The starting design was a nanobody whose binding loops and framework lay against a largely loop-built surface of a PASTA domain-containing protein from an unclassified Streptomyces. All structures and binding effects described here were computed, not measured. Residues are numbered sequentially along each chain, not by an antibody convention.

Target sequence: MSWLGPSTADEVTVPDVVGLIVTEARKVAWEAGVVIAASDPDGPPVGALTWPGVWVVTAQSPAPGSRMRRLGSLVIEFREVQVPDGTPPAP

Starting design: QVQLVESGGGLVQAGGSLRLSCAASGSISSFYTIGWYRQAPGKQRELVAAIYPGDIILYADSVKGRFTLSRDNAKNTVYLQMNSLKPEDTAVYYCNVFSGTRYWGQGTQVTVSS

In silico complex, binder last:
Amino acid sequence: MSWLGPSTADEVTVPDVVGLIVTEARKVAWEAGVVIAASDPDGPPVGALTWPGVWVVTAQSPAPGSRMRRLGSLVIEFREVQVPDGTPPAP
Amino acid sequence: QVQLVESGGGLVQAGGSLRLSCAASGSISSFYTIGWYRQAPGKQRELVAAIYPGDIILYADSVKGRFTLSRDNAKNTVYLQMNSLKPEDTAVYYCNVFSGTRYWGQGTQVTVSS
Repeated sequence: MSWLGPSTADEVTVPDVVGLIVTEARKVAWEAGVVIAASDPDGPPVGALTWPGVWVVTAQSPAPGSRMRRLGSLVIEFREVQVPDGTPPAP
Repeated sequence: QVQLVESGGGLVQAGGSLRLSCAASGSISSFYTIGWYRQAPGKQRELVAAIYPGDIILYADSVKGRFTLSRDNAKNTVYLQMNSLKPEDTAVYYCNVFSGTRYWGQGTQVTVSS
């Protein structure tokens, strides 16, 4: 027998990931029961788009605090932040 | 528990300046990120400016060149210097830190009249 139809146990509260570095946002989302996704559904996955470098979440959908399906996609927009052009690490 | 207290908001005419302060109850050097967000009536909260590991600072495009984010680790305080203010900067400004969990202040109102 299989369960038919969702229950409230299949819904989770959307986390607030705007302003987080994408790698941290992915951890927060996973712990909340959802999966970070890029805005272009036909494009590469977010992990490929946010490597290498440092990337920050600039927007999300759905909004924080709303309800969504467990393991559903939390769609983000992101921007690469510049690392200061500076001295190489000391040996 | 981290507690954040914002101050420095108020009413100012367009073209004016304000400096917001956010005092934290813990060492801000231990936070993964700290910054400012704002929420105007009828809009979702948006990132204004934040400091990230490696002293990387991100500004929203709408404030770049007008706002400056800085911190004083000895005082556990982050500052947002807001210059050339516009009516569209009117919002409640919130301080936020992240160190595994997000912590928000109660907000401070900034109102820019034309």

The binder's Tyr37, Tyr52 and Arg102 hydrogen-bonded to the backbone of the target loop spanning Asp16 to Gly19, while its Arg45 and Arg102 formed salt bridges with Asp16. In CDR2, Ile56 and Leu58 covered a patch of target valines. Tyr32 of CDR1 and Phe98 of CDR3 met the target helix at Glu24, and framework Asp61 paired with target Arg79. This design was the first parent sequence.

The first trial changed tyrosine 32 to arginine and phenylalanine 98 to methionine. Predicted affinity fell far below that of the parent sequence. The two rings had packed against target Ile21, Leu20, Glu24 and Val28. Flexible chains may have covered this surface poorly, but no reliable pose emerged to show it.

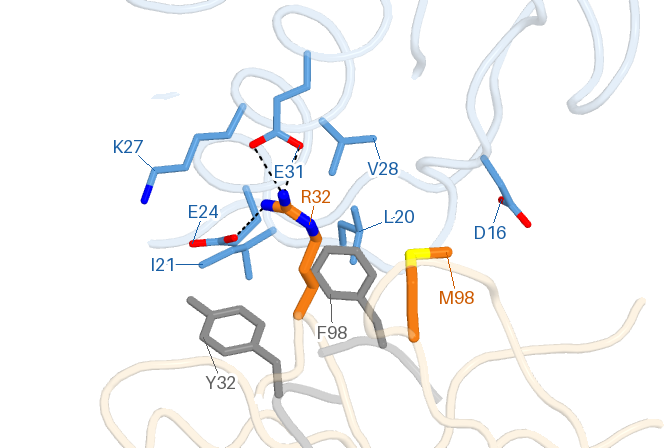
Arg32 and Met98 near target Leu20, Ile21, Glu24 and Val28, with old side chains gray, new ones orange and target residues blue. Each close-up shows one of several predicted models, with close polar atoms joined by dashes; only those that persist from model to model count as bonds in the text.

With leucine 58 to isoleucine and arginine 102 to aspartate, modelled recognition was much poorer. The variant could not be placed with confidence. Leu58 had rested on target Val56 and Val81, and Arg102 had paired with target Asp16, which an aspartate would probably repel.

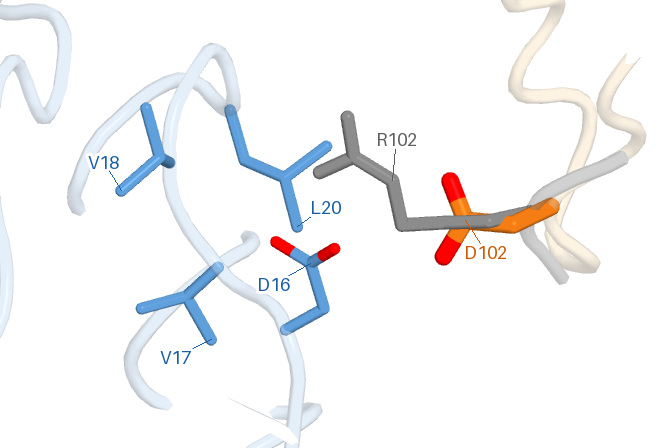
An overlay of arginine 102 to aspartate beside target Asp16, Val18 and Leu20.

The variant carrying tyrosine 59 to phenylalanine and arginine 102 to methionine was predicted to bind far worse. Its pose was uncertain. Tyr59 had bonded to target Arg79 through its backbone, which phenylalanine shares. The likelier cost lay with methionine, which offers neither arginine's charge nor its side-chain hydrogen bonds.

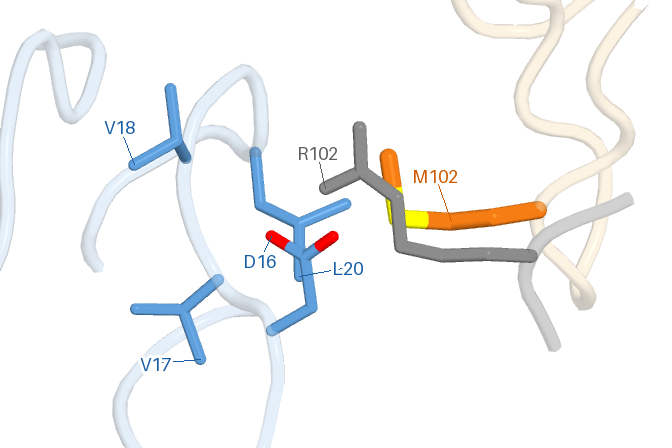
Arginine 102 to methionine beside target Asp16, Val18 and Leu20.

Changing threonine 33 to glutamine and phenylalanine 98 to leucine brought a decline in predicted affinity. Gln33 reached target Leu20 and bonded to the Gly19 backbone, which threonine had only grazed. Leu98, however, kept Leu20 while losing Glu24 and Val28. The binder shifted, and its Tyr52 stopped packing on target Gly19 and Val56, so the new bond apparently did not repay the lost packing.

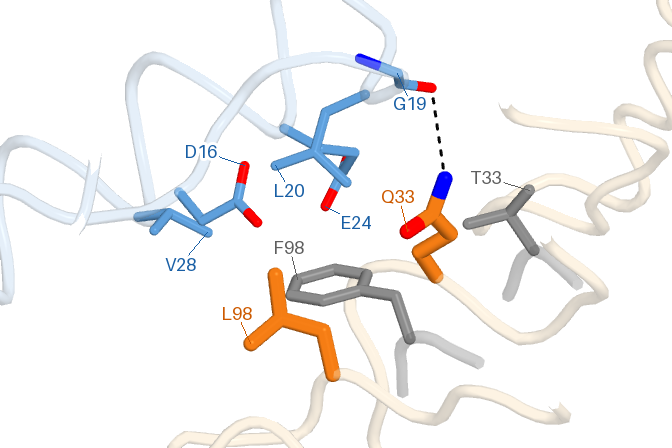
Gln33 and Leu98 near target Gly19, Leu20, Glu24 and Val28.

After threonine 33 to serine and tyrosine 59 to serine, computed recognition was essentially intact. Ser33 remained at the fringe of the target loop, and Ser59 only brushed target Arg79, without the earlier backbone bond. Neither that bond nor the ring seemed essential. The parent sequence was retained.

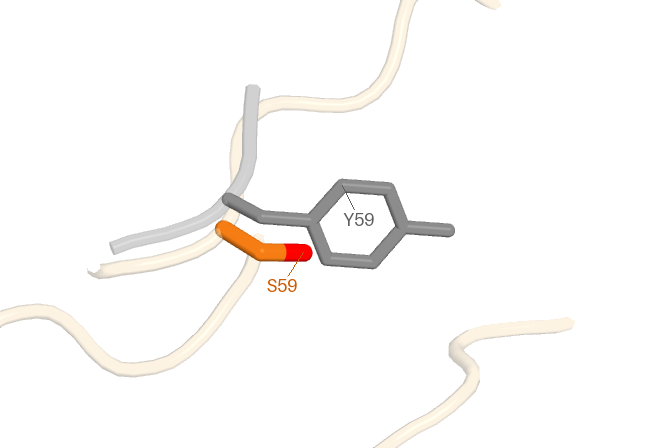
Tyrosine 59 to serine, with no target residue near enough to draw.

The tyrosine 52 to histidine, leucine 58 to methionine variant was expected to bind much worse. No dependable pose was found. Tyr52 had bonded to target Gly19 while packing on Ile21 and Val56, a span that the shorter histidine may not cover. Methionine also altered the binder's neighbouring contact with Val56.

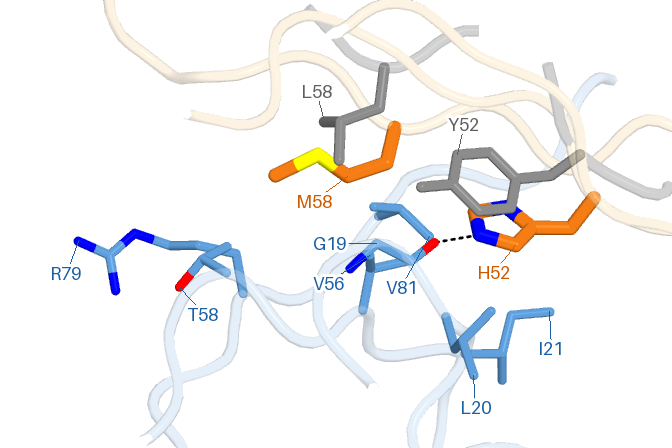
His52 and Met58 near target Gly19, Ile21, Val56 and Val81.

For tyrosine 52 to phenylalanine with leucine 58 to isoleucine, predicted affinity dropped steeply. Although both mutations were conservative, the pose became unreliable. Phenylalanine lacks the hydroxyl suited to bonding with target Gly19, and isoleucine branches nearer the backbone than leucine, perhaps fitting the valine patch less well.

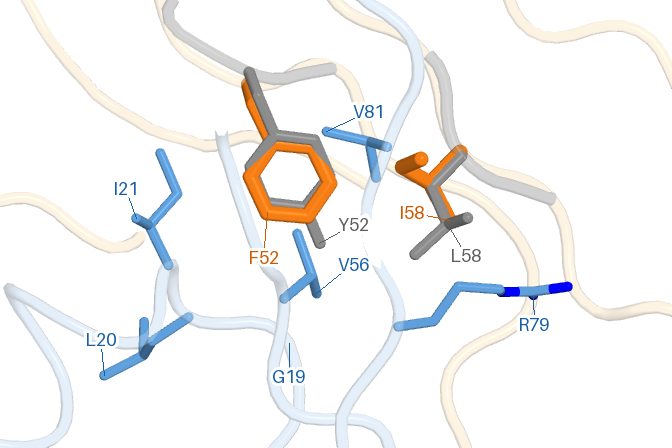
An overlay of Phe52 and Ile58 near target Gly19, Val56 and Val81.

In the proline 53 to arginine, glycine 54 to tyrosine variant, modelled recognition was far poorer. Pro53 had scarcely reached target Ile21 and Gly54 had made no lasting contact, so lost contacts did not explain the result. With no trustworthy pose, a change in the shape of CDR2 remained a conjecture.

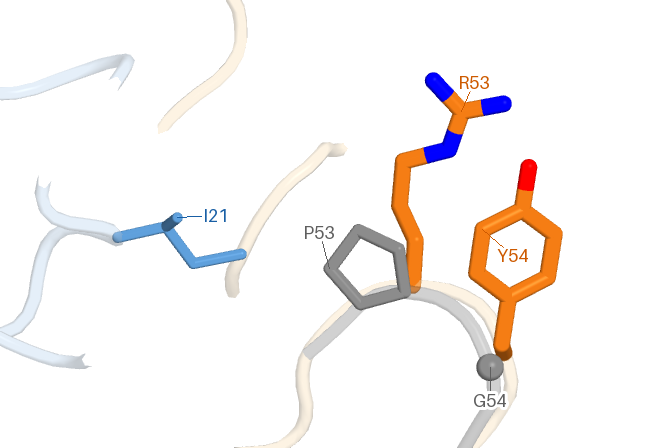
Arg53 and Tyr54 near target Ile21.

Leucine 58 to isoleucine together with arginine 102 to phenylalanine was predicted to weaken binding greatly. The placement was again uncertain. A phenyl ring might pack on target Leu20 but could not replace arginine's bonds to Asp16 and Val18. Ile58 may also have contributed.

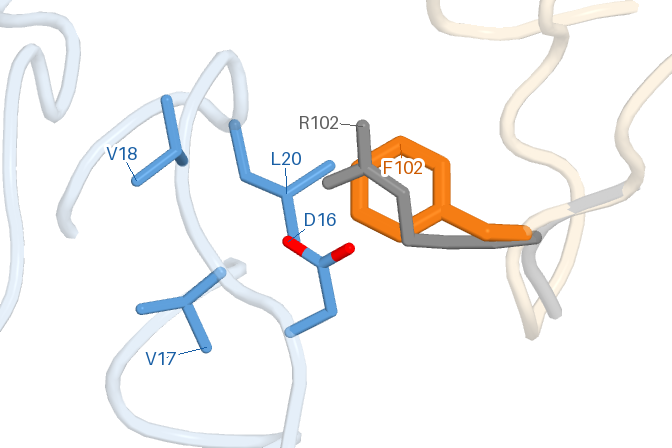
An overlay of arginine 102 to phenylalanine beside target Asp16, Val18 and Leu20.

Tyrosine 52 to phenylalanine with isoleucine 56 to serine lowered predicted affinity. Phe52 preserved the ring's packing but lost the bond to target Gly19, while the small Ser56 kept target Val81 and lost Val83. The binder's Arg45 also lost its salt bridge. Because a pose survived here, Ile58 probably shared responsibility for the larger decline seen earlier with Phe52.

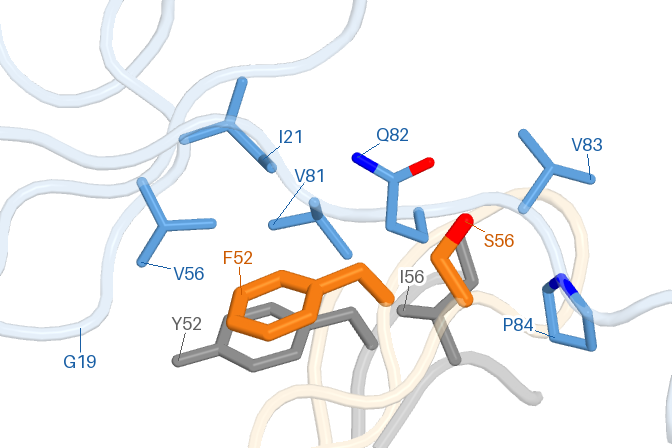
Phe52 and Ser56 near target Gly19, Val56, Val81 and Val83.

With tyrosine 52 to glycine and glycine 54 to tyrosine, computed recognition was much poorer. No convincing pose remained. Glycine removed the side chain that had spanned target Gly19, Ile21 and Val56, and a tyrosine farther along the loop evidently did not compensate.

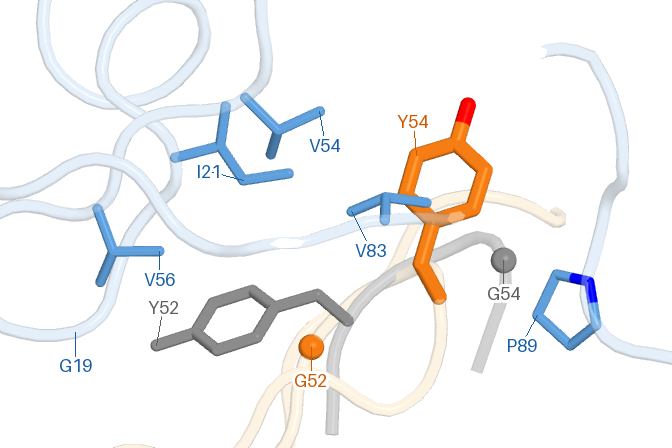
Gly52 and Tyr54 near target Gly19, Ile21, Val54 and Val56.

The tyrosine 52 to isoleucine, arginine 102 to tyrosine variant was predicted to bind far worse. Its position was unresolved. Both original residues had bonded to the target's Asp16 to Gly19 loop. Isoleucine has no polar side-chain group and tyrosine no positive charge, so two anchors were probably weakened together.

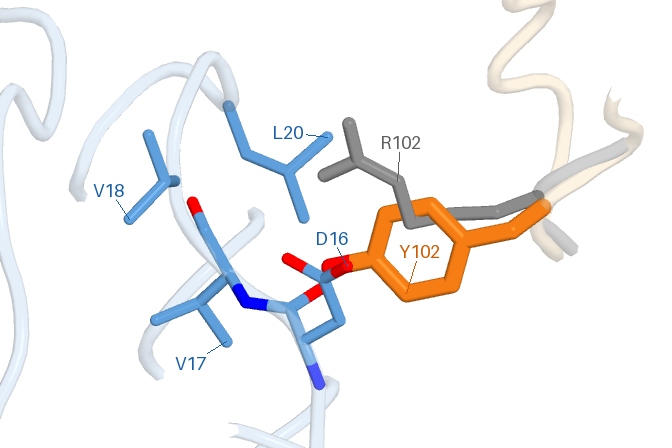
An overlay of arginine 102 to tyrosine beside target Asp16, Val18 and Leu20.

Changing tyrosine 32 to serine and isoleucine 56 to tyrosine improved predicted affinity. Ser32 gave up the packing on target Ile21 and Glu24, which suggested that this ring was dispensable. Tyr56 lay on target Val81 and Val83, as isoleucine had, perhaps covering them more fully, although the two effects were not separated. This variant became the parent sequence.

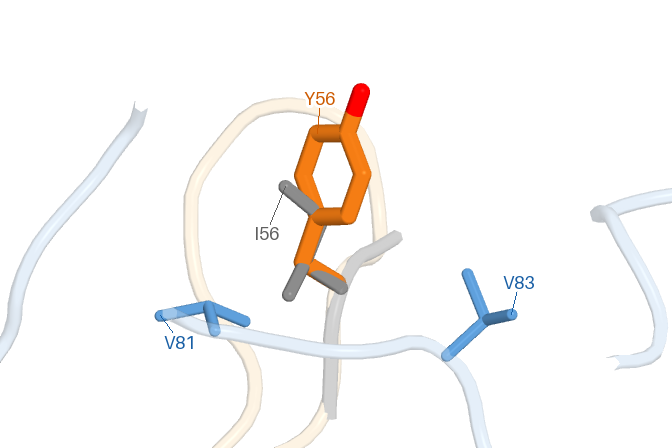
An overlay of isoleucine 56 to tyrosine against target Val81 and Val83.

In the tyrosine 52 to valine, arginine 102 to tyrosine variant, modelled recognition was far poorer. No secure pose was obtained. Valine, like isoleucine, could not offer a hydroxyl to target Gly19, and Asp16 again lacked a charged partner in CDR3.

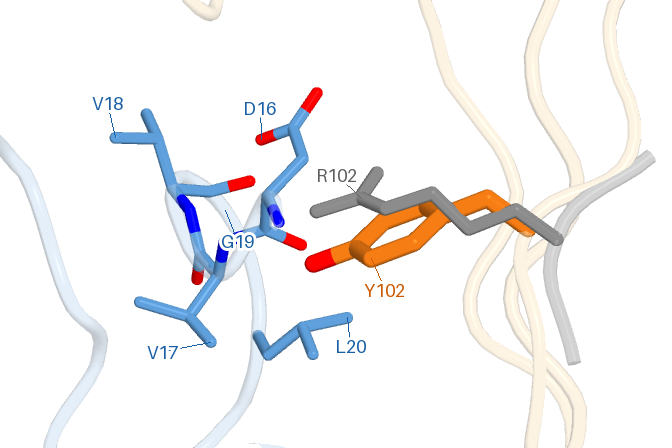
An overlay of arginine 102 to tyrosine beside target Asp16, Val18 and Gly19.

Tyrosine 59 to tryptophan with phenylalanine 98 to proline was expected to make binding much worse. The pose was doubtful. Proline removed the ring that had covered target Leu20, Glu24 and Val28 and may have distorted CDR3. Position 59 had tolerated serine, but that did not establish room for tryptophan.

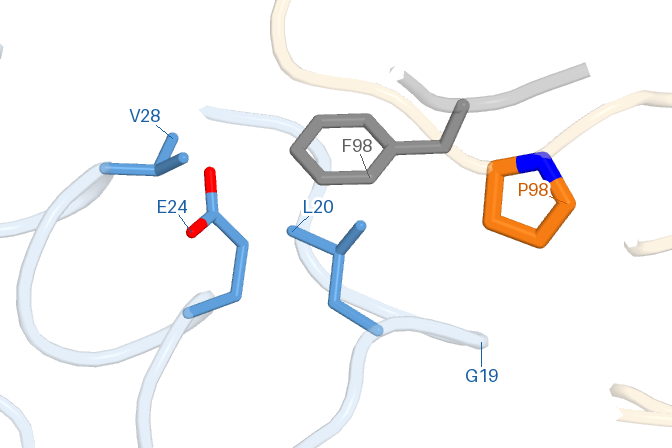
Phenylalanine 98 to proline near target Leu20, Glu24 and Val28.

For glycine 54 to tryptophan with phenylalanine 98 to tyrosine, predicted affinity rose above that of the parent sequence. Where glycine had made no lasting contact, Trp54 packed on target Ile21, Val54, Val81, Val83 and Pro84 and bonded to the Gln82 backbone. Tyr98 kept Leu20, lost Val28 and added a hydrogen bond to Glu24. These gains apparently outweighed lost packing on target Gly19 and between binder Tyr56 and target Val83. Both mutations were carried into the new parent sequence.

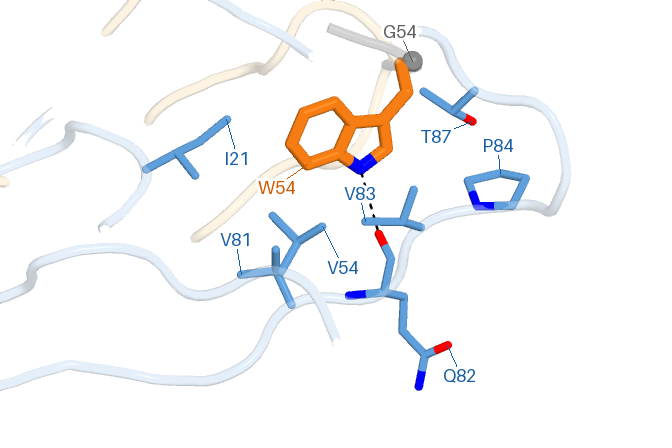
An overlay of glycine 54 to tryptophan among target Ile21, Val54, Val81, Gln82, Val83 and Pro84.

After proline 53 to glycine and leucine 58 to threonine, computed recognition was much poorer. The variant had no reliable placement. Threonine offered less nonpolar surface where Leu58 had packed on target Val56 and Arg79. Pro53 had held no regular contact, but its replacement may have loosened CDR2.

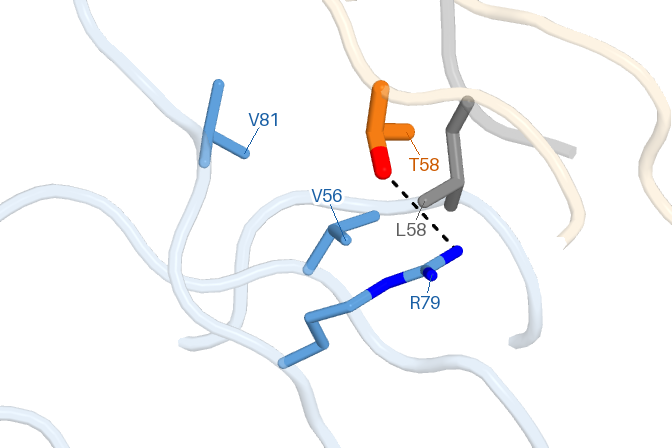
Leucine 58 to threonine near target Val56, Arg79 and Val81.

The phenylalanine 31 to leucine, tyrosine 52 to threonine variant was predicted to bind far worse. Its pose could not be trusted. Phe31 had rested on target Pro91, and Tyr52 had linked target Gly19 and Val56. Threonine retains a hydroxyl, but probably on too short a side chain to reach.

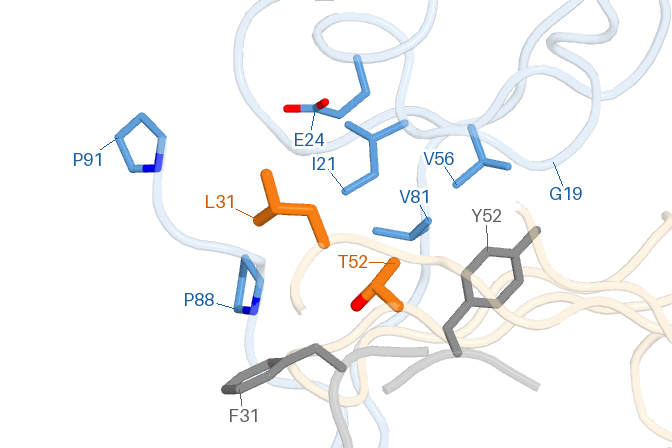
Leu31 and Thr52 near target Gly19, Val56 and Pro91.

Tyrosine 59 to phenylalanine with tyrosine 98 to glutamate produced a large decline in predicted affinity. Glu98 still touched target Leu20, but placed a negative charge beside Glu24, where tyrosine had made a hydrogen bond. Phe59 lost the backbone bond to target Arg79. Since that loss had been tolerated with Ser59, repulsion was the likelier cause.

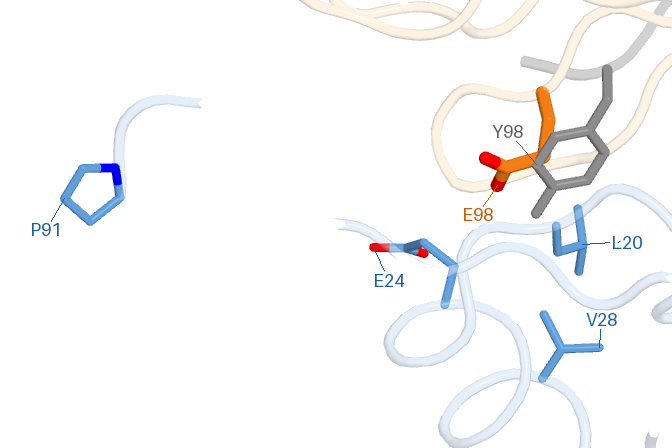
Tyrosine 98 to glutamate near target Leu20, Glu24 and Val28.

The best design combined tyrosine 32 to serine, glycine 54 to tryptophan, isoleucine 56 to tyrosine and phenylalanine 98 to tyrosine. It was predicted to bind far better than the starting design, with a confidently modelled interface.

Final design: QVQLVESGGGLVQAGGSLRLSCAASGSISSFSTIGWYRQAPGKQRELVAAIYPWDYILYADSVKGRFTLSRDNAKNTVYLQMNSLKPEDTAVYYCNVYSGTRYWGQGTQVTVSS

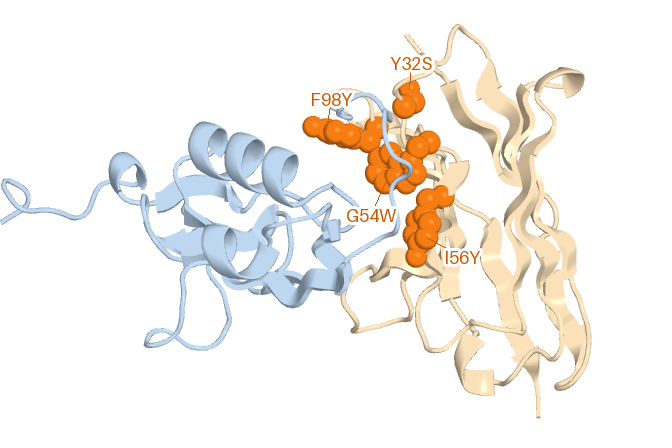
The final complex, with the target pale blue, the binder pale orange and side chains that differ from the start as orange spheres.

The predictions favored a binder that held the target's Asp16 to Gly19 loop through Tyr37, Arg45, Tyr52 and Arg102, supplying positive charge for the aspartate and hydrogen-bond donors for the exposed backbone. The target's valine-rich patch suited broad hydrophobic side chains, namely Trp54, Tyr56 and Leu58, while its Leu20 and Glu24 suited Tyr98, a ring with a hydroxyl. Binder Asp61 kept its pairing with target Arg79, and serine was tolerated at binder positions 32, 33 and 59.

The predictions disfavored negative charge facing target Asp16 or Glu24, and loss of the ring at binder position 98. Every variant that replaced the binder's Tyr52, Pro53, Leu58 or Arg102 also fared worse. Because mutations always came in pairs, these preferences remained inferences, best supported at positions 52, 58 and 102, where declines recurred with several different partners.